Mutating a nanobody against a DUF7678 domain-containing protein

The target was a DUF7678 domain-containing protein, possibly just one domain of it. Its site lay mostly on beta strands, mixing hydrophobic side chains with charged ones, many of them acidic.

Target sequence: MWQEGIFTSHNRKVVYLAKVSTEPFEDGIDNGRIFKLGVDVDGEEVISYDRGWEMYPEDKSLEEILDQILERFPA

Starting nanobody: QVQLVESGGGLVQPGGSLRLSCAASGFSLSDYTASWVRQAPGEGFEWVSSIDIDGNTNDGDSAKGRFTTSRDDAKNTLYLQMSNLQPEDTGVYYCATMNFSDRNSLSVSWGQGTQVTVSS

Backbone model:
Amino acid sequence: MWQEGIFTSHNRKVVYLAKVSTEPFEDGIDNGRIFKLGVDVDGEEVISYDRGWEMYPEDKSLEEILDQILERFPA
Amino acid sequence: QVQLVESGGGLVQPGGSLRLSCAASGFSLSDYTASWVRQAPGEGFEWVSSIDIDGNTNDGDSAKGRFTTSRDDAKNTLYLQMSNLQPEDTGVYYCATMNFSDRNSLSVSWGQGTQVTVSS
């Protein structure tokens, strides 16, 4: 199931596109529901997951962005 | 070469209606998730609604019950039908497209936006 969003975090434009399962499973981020995710911040891809990390959030602000996205799709 | 052009914005009284258009060129709109996004003066971006590559729509809280997103593949155009507009709907409305590239990297395109002003 495709899911998307656009929001502002710390005055930066965040765009994400995800594939989300109906139930949590082991291929999801943190054994959750998101198994494919791309995140763009101000035109730069900063987070990429595809049944495993391709681009991990490297700092606190990116971790906060990931958490905001995960909260939209609770287990 | 890739271009998104919004139109249809303007000044409208509270309770009024507008239909926004986003014409795409250089690519097929149906190959992307296409979204309407708005930004009020001095505020952040708010997702309004989207139509994905499978043709399913997702609506944000501000859109439910008042706004309808549609896509005309023959015209390569995204639409937003807005009704019962209120002053808090004032802002610049953008269309944005997104999909994953061959390298599994997120690709995003934005239009320039169209102004919607709701005032008596």
């Amino acid at each position: 199931m495709w899911q998307e969003g656009i929001f502002t975090s710390h005055n930066r434009k965040v765009v994400y596109l995800a594939k989300v399962s109906t139930e949590p499973f082991e291929d999801g981020i943190d054994n959750g529901r998101i198994f494919k995710l791309g995140v763009d911040v101000d035109g730069e891809e900063v987070i990429s997951y595809d049944r495993g990390w391709e681009m991990y959030p490297e700092d606190k602000s990116l971790e906060e962005i990931l958490d905001q996205i995960l909260e939209r799709f609770p287990a | 070469q890739v271009q998104l052009v919004e139109s249809g914005g303007g000044l409208v009284q509270p309770g009024g209606s507008l239909r926004l258009s986003c014409a795409a060129s250089g690519f097929s709109l149906s190959d992307y998730t296409a979204s309407w996004v708005r930004q009020a003066p001095g505020e952040g971006f708010e997702w309004v609604s989207s139509i994905d590559i499978d043709g399913n729509t997702n609506d944000g809280d501000s859109a439910k019950g008042r706004f309808t997103t549609s896509r005309d593949d023959a015209k390569n155009t995204l639409y937003l039908q807005m009704s019962n507009l209120q002053p808090e709907d004032t802002g610049v409305y953008y269309c944005a497209t997104m999909n994953f590239s061959d390298r599994n990297s997120l690709s995003v395109s934005w239009g320039q936006g169209t102004q919607v002003t709701v005032s008596s």

All structures and changes in binding described here came from computation, not experiment. Each mutant was built from, and compared with, the best design so far, called the reference. Mutated residues belong to the nanobody, numbered sequentially along its chain, and the residues they contact belong to the target.

The first mutant combined p.Phe100Leu and p.Asn104Leu in CDR3. Phe100 had packed against target Trp2, Leu17, Lys36, Leu37 and Gly38, while Asn104 had hydrogen-bonded to Lys36, Asp50 and Glu54. It scored far below the reference, with no reliable binding mode. Leucine is smaller than phenylalanine and lacks asparagine's hydrogen-bonding amide, so either mutation could have been responsible.

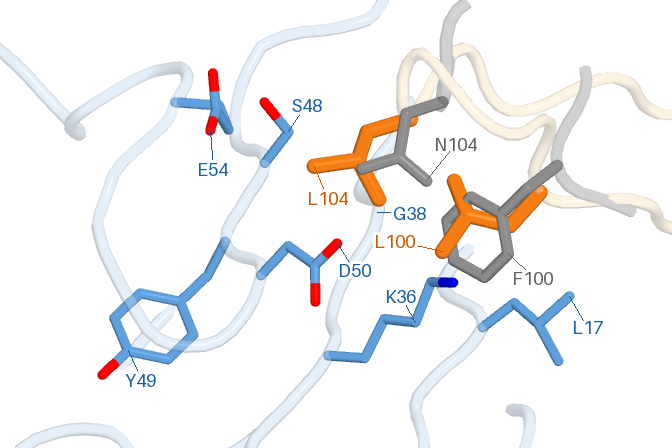
p.Phe100Leu and p.Asn104Leu near Leu17, Lys36 and Asp50, with old side chains gray, new ones orange and target residues blue. Throughout, dashed lines are the polar contacts of just the one model drawn; the text follows the consensus of the predictions, so the two can differ.

In CDR2, p.Ile53Pro and p.Asn58Arg replaced residues that had packed on target Trp2 and hydrogen-bonded to Glu4, respectively. The modelled interface improved, and this mutant became the reference. Arg58 formed a salt bridge with Glu4, lay against it, and hydrogen-bonded to its backbone and to Gln3. Pro53 made no lasting contact, and the nanobody's Trp47 and Asp52 let go of Ile6 and Trp2. A long cation beside an acid plausibly outweighed those losses, although proline's share was unknown.

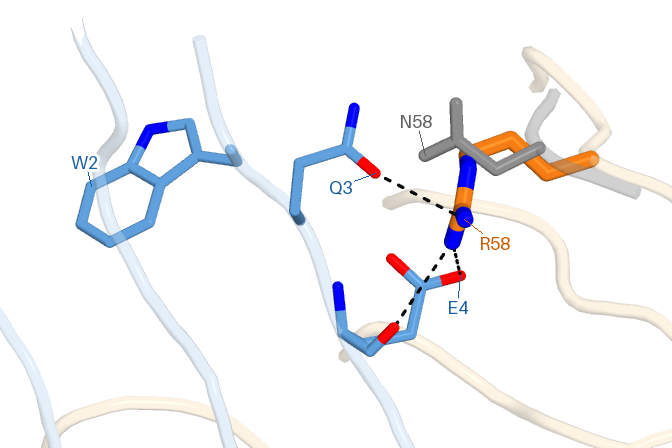
p.Asn58Arg beside target Trp2, Gln3 and Glu4.

Next came p.Ser50Asp, p.Arg58Tyr and p.Phe100Tyr. Ser50 in CDR2 had hydrogen-bonded to target Glu4, Arg58's partner, and Phe100 had rested between Trp2 and Gly38. The mutant was far inferior by the score and could not be placed confidently. Adding an acid near Glu4 while removing a cation probably created repulsion.

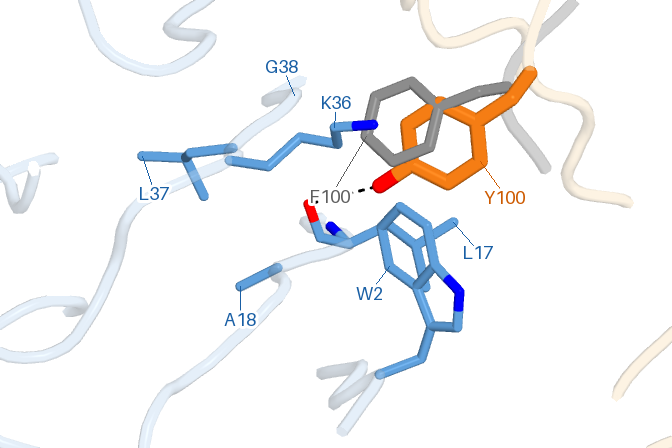
p.Phe100Tyr among target Trp2, Leu17 and Gly38.

The mutations p.Ser50Thr, p.Phe100Val and p.Asn104Tyr altered the contacts with target Glu4, the Trp2 patch and the charged cluster around Asp50, respectively. They came out far behind in the prediction, and docking was uncertain. Valine may have been too short to replace the ring, and tyrosine too bulky for the cluster.

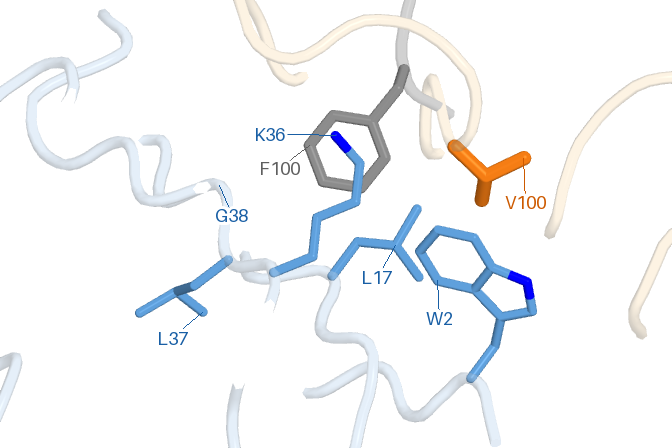
p.Phe100Val near target Trp2 and Leu17, overlaid on the reference pose.

Another mutant carried p.Arg58His, p.Asn104Ser and p.Leu106Arg. Arg58 had paired with target Glu4 and Asn104 with the charged cluster. Leu106, in CDR3, had covered Leu17, Gly38 and Val39, its backbone hydrogen-bonding to Glu45. The modelled interface deteriorated sharply, leaving no dependable pose. Shorter side chains may have missed their polar partners, while Arg106 brought charge to a nonpolar patch.

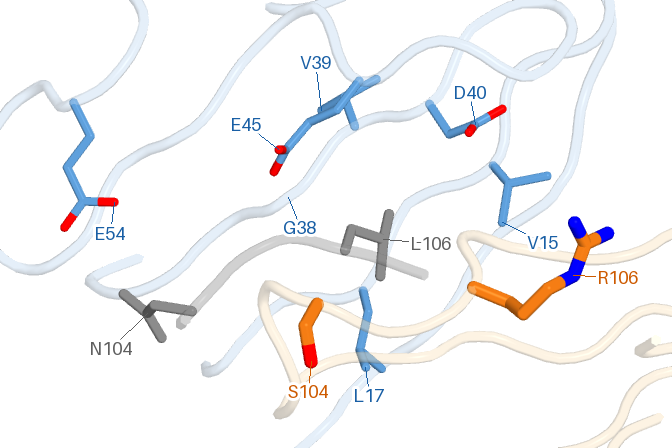
p.Leu106Arg and p.Asn104Ser near target Leu17, Val39 and Glu54, overlaid on the reference pose.

With p.Ala96Pro and p.Phe100Arg, the residues replaced were an alanine that grazed target Ile6 and the ring against Trp2 and Leu17. The pair was expected to hurt binding greatly, and no convincing complex emerged. Proline may have distorted the base of CDR3, or arginine may have suited the ring's nonpolar surroundings poorly.

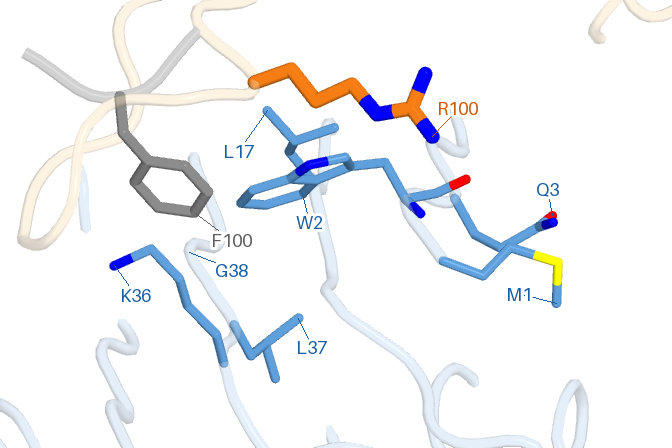
p.Phe100Arg near target Trp2, Leu17 and Lys36, overlaid on the reference pose.

Within CDR3, p.Met98Trp, p.Phe100Leu and p.Leu106Asn changed a methionine lying on target Glu4 and Val15, and the residues flanking Leu17. This mutant scored far lower and lacked a settled orientation. Crowding by tryptophan and reduced hydrophobic coverage of Leu17 were both possible causes.

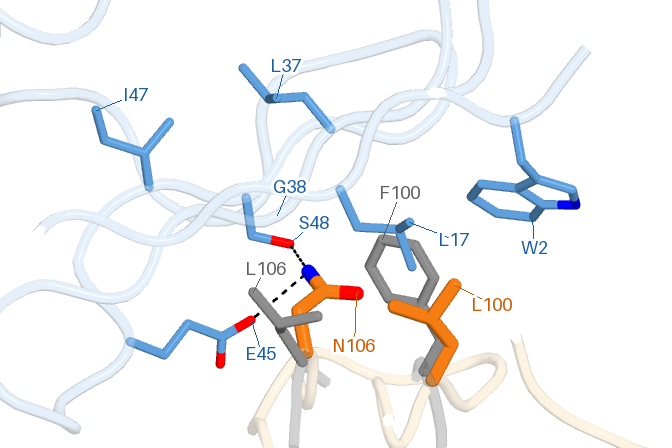
p.Leu106Asn and p.Phe100Leu near target Trp2, Leu17 and Gly38.

The same loop then received p.Arg103Asp, p.Ser105Arg and p.Ser107Arg. Ser105 had hydrogen-bonded to target Glu45, whereas the other positions had no persistent partner. Superior by the score, this mutant became the reference. Arg105 lay along Glu45 and formed a salt bridge, while Asp103 and Arg107 made no stable contact. The ion pair was the likeliest explanation, though the added net positive charge may also have suited this acidic target.

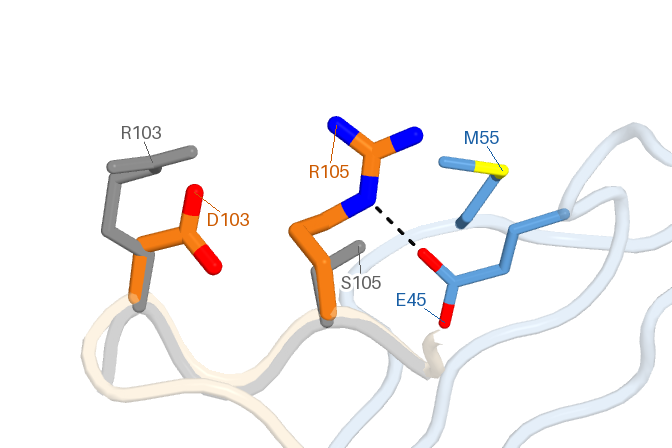
p.Ser105Arg and p.Arg103Asp with target Glu45 and Met55.

The next set was p.Asn99Ala, p.Phe100Leu and p.Asn104His. Asn99 had only brushed target Leu17, beside Phe100's broad contact and Asn104's hydrogen bonds to the charged cluster. The prediction put it far behind. Ala99 still brushed Leu17, but Leu100 retained only Trp2. His104 hydrogen-bonded to Asp50 and Ser48 and leaned on Glu54, losing Lys36. This suggested that leucine could not span the surface the ring had covered.

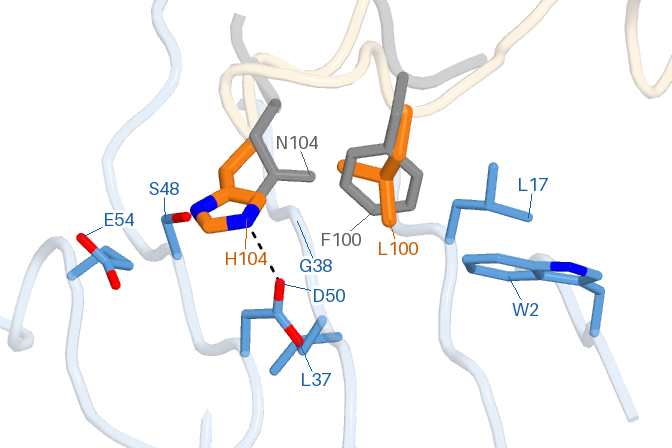
p.Asn104His and p.Phe100Leu near target Trp2, Ser48, Asp50 and Glu54.

In the mutant with p.Arg58Asn, p.Asn99Tyr and p.Arg105Ser, the old arginines had paired with target Glu4 and Glu45, and Asn99 had skimmed Leu17. It scored far below the reference. Asn58 had no consistent partner, Ser105 and Tyr99 made only glancing contacts, and the nanobody's Trp110 lost Val15. Removing the salt bridges probably accounted for much of the drop.

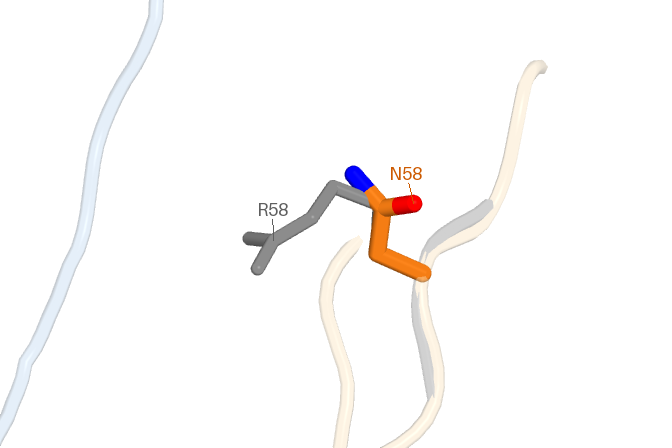
p.Arg58Asn, with the old binder overlaid on the new pose and no target residue near enough to draw.

The mutations p.Arg105Lys, p.Leu106Tyr and p.Val108Phe affected CDR3 residues that had touched target Glu45, the Leu17 patch, and Val15 and Asp40, respectively. The modelled interface deteriorated greatly, and its geometry became uncertain. Lysine kept the charge, so crowding by the aromatic rings seemed the likelier cause.

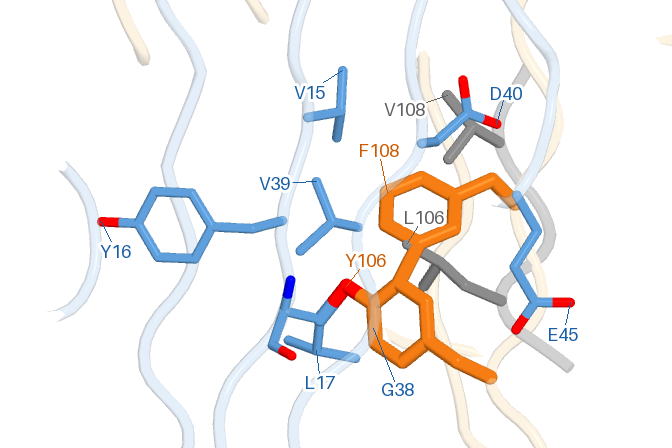
p.Leu106Tyr and p.Val108Phe near target Val15, Leu17 and Asp40.

Then p.Asn99Asp and p.Leu106Pro replaced a marginal neighbor of target Leu17 and the leucine whose backbone bonded to Glu45. The result was far inferior by the score, without a trustworthy pose. Proline lacks a backbone NH and restricts loop shape, which may have disrupted the contact with Glu45.

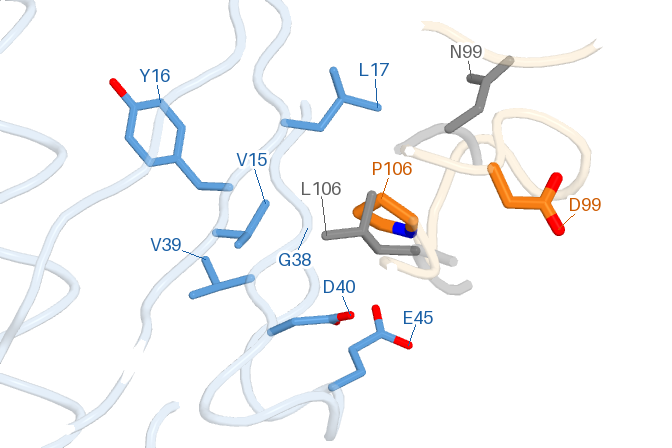
p.Leu106Pro and p.Asn99Asp near target Leu17, Val39 and Glu45.

Another combination was p.Asn99Met, p.Phe100Tyr and p.Val108Ile, where the old residues had grazed target Leu17, covered the Trp2 patch, and rested on Val15 and Asp40. It came out far behind in the prediction. Met99 and Ile108 kept those contacts. Tyr100 lost Leu37 but hydrogen-bonded to the backbone of Leu17 and Gly38, while Arg58 loosened on Glu4. Accommodating the hydroxyl may have shifted the nanobody, but the contacts did not fully explain so large a drop.

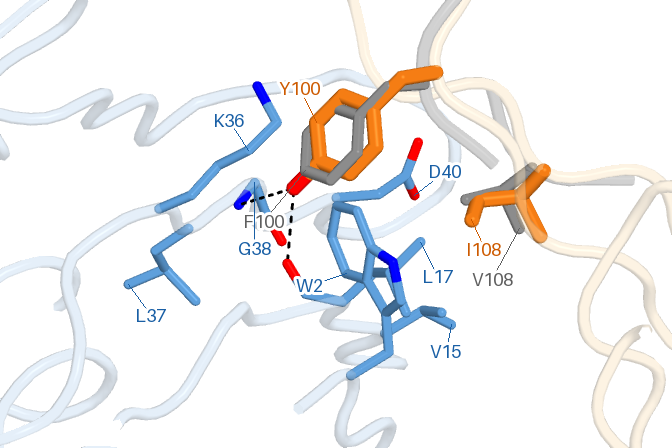
p.Phe100Tyr and p.Val108Ile near target Val15, Leu17 and Gly38.

The pair p.Thr33Val and p.Asn104Gly changed a CDR1 residue lying against target Glu4 and the amide bonded to Lys36, Asp50 and Glu54. This mutant scored below the reference. Val33 still touched Glu4, but Gly104 made only faint contacts, and Arg58 lost hydrogen bonds to Gln3 and the Glu4 backbone. Weaker polar pairing at both places probably contributed.

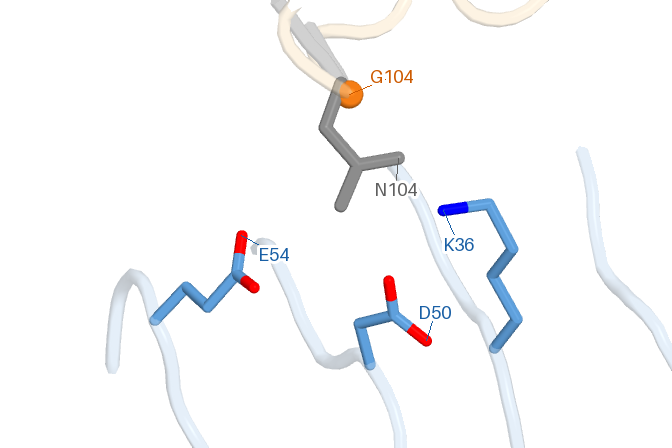
p.Asn104Gly beside target Lys36, Asp50 and Glu54.

Next were p.Ser35Asn, p.Phe100Ile and p.Leu106Glu. Ser35 in CDR1 had lightly touched target Glu4 and Ile6, and the others had flanked Leu17. Together they were expected to hurt binding severely, and the placement was unreliable. Besides the loss of the ring, glutamate put an acid on a hydrophobic patch near Asp40 and Glu45, a likely mismatch.

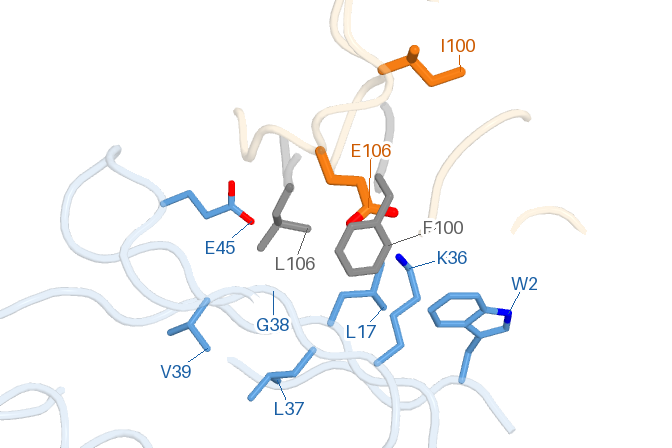
p.Leu106Glu and p.Phe100Ile near target Leu17, Val39 and Glu45, overlaid on the reference pose.

In the mutant bearing p.Arg58Asn, p.Asn99Arg and p.Ser101Asp, Arg58 had engaged target Gln3 and Glu4, Asn99 had brushed Leu17, and Ser101 had no regular partner. It was inferior by the score. Asn58 managed a hydrogen bond to Glu4 but no salt bridge, and the nanobody's Met98 lost Glu4. Arg99 and Asp101 gained nothing, which again suggested that arginine mattered at position 58.

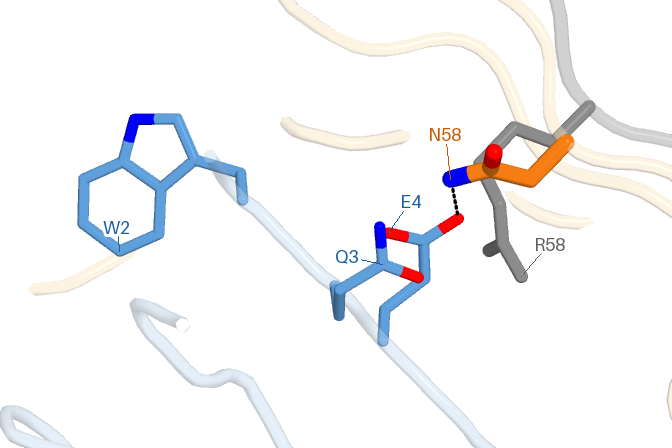
p.Arg58Asn beside target Trp2, Gln3 and Glu4.

With p.Ser35Arg and p.Phe100Leu, the mutations fell on the serine near target Glu4 and Ile6 and the ring beside Trp2. The score dropped far below the reference, and no clear binding mode remained. Arginine may have lacked room here despite the nearby acid, but its effect could not be separated from leucine's.

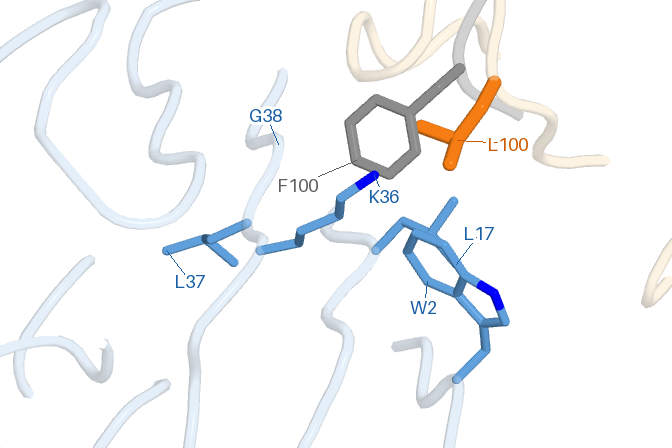
p.Phe100Leu among target Trp2, Leu17 and Gly38.

The mutations p.Arg58Asp, p.Leu106Lys and p.Val108Ile replaced the partners of target Glu4, Leu17 and Val15, respectively. This mutant came out far behind in the prediction, with doubtful docking. Aspartate probably repelled Glu4, and lysine likely fitted the nonpolar patch poorly.

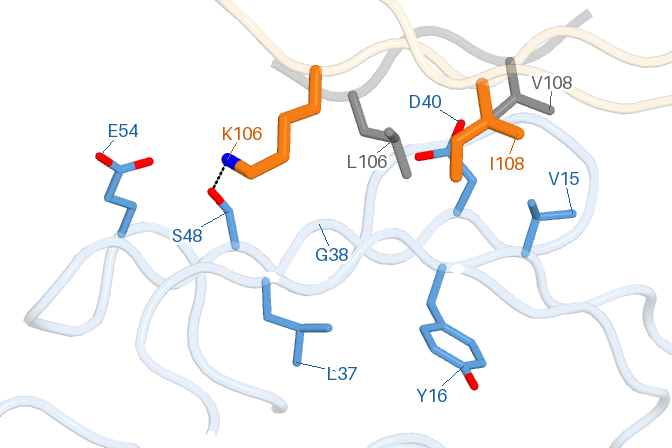
p.Leu106Lys and p.Val108Ile near target Val15, Gly38 and Asp40.

The pair p.Ser35Lys and p.Phe100Leu again altered the light contact with target Glu4 and Ile6 and the broad one around Trp2. The modelled interface deteriorated badly, giving no credible pose. As with arginine, crowding at position 35 or the missing ring could have been responsible.

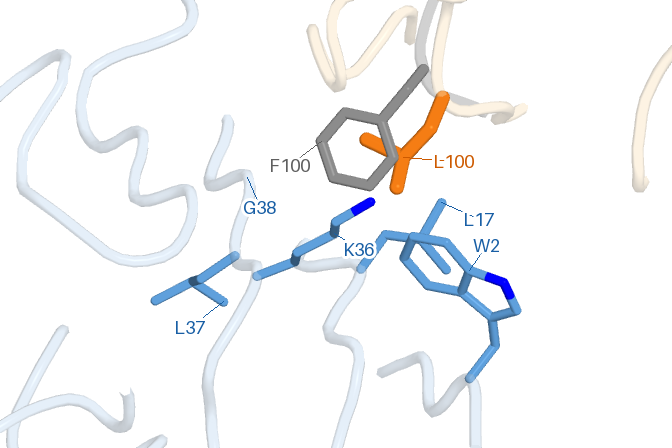
p.Phe100Leu near target Trp2, Lys36 and Leu37.

The best design carried p.Ile53Pro, p.Asn58Arg, p.Arg103Asp, p.Ser105Arg and p.Ser107Arg. It scored far above the starting nanobody, with a confidently predicted interface.

Final nanobody: QVQLVESGGGLVQPGGSLRLSCAASGFSLSDYTASWVRQAPGEGFEWVSSIDPDGNTRDGDSAKGRFTTSRDDAKNTLYLQMSNLQPEDTGVYYCATMNFSDDNRLRVSWGQGTQVTVSS

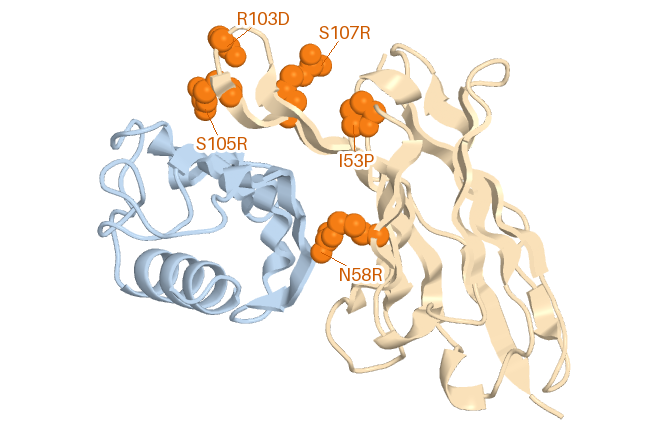
The final complex, with the target pale blue, the nanobody pale orange and mutated side chains as orange spheres.

Overall, the predictions favored a hydrophobic center bordered by complementary polar contacts. In the nanobody, that meant Phe100 against target Trp2 and Leu17, Leu106 over Gly38 and Val39, and Met98 and Val108 on Val15. Framework Val37, Phe45 and Trp110 extended the interface over target Ile6, Thr8 and Lys13. Around the center, the favored residues were arginines at 58 and 105 for target Glu4 and Glu45, a small hydrogen-bonding Ser50 for Glu4, and Asn104's amide for target Lys36, Asp50 and Glu54.

The predictions argued against acids facing Glu4, larger residues at 35, charged, polar or proline residues at 106, and replacing Phe100 or Asn104. Because every mutant carried several mutations, these preferences remained inferences from recurring patterns.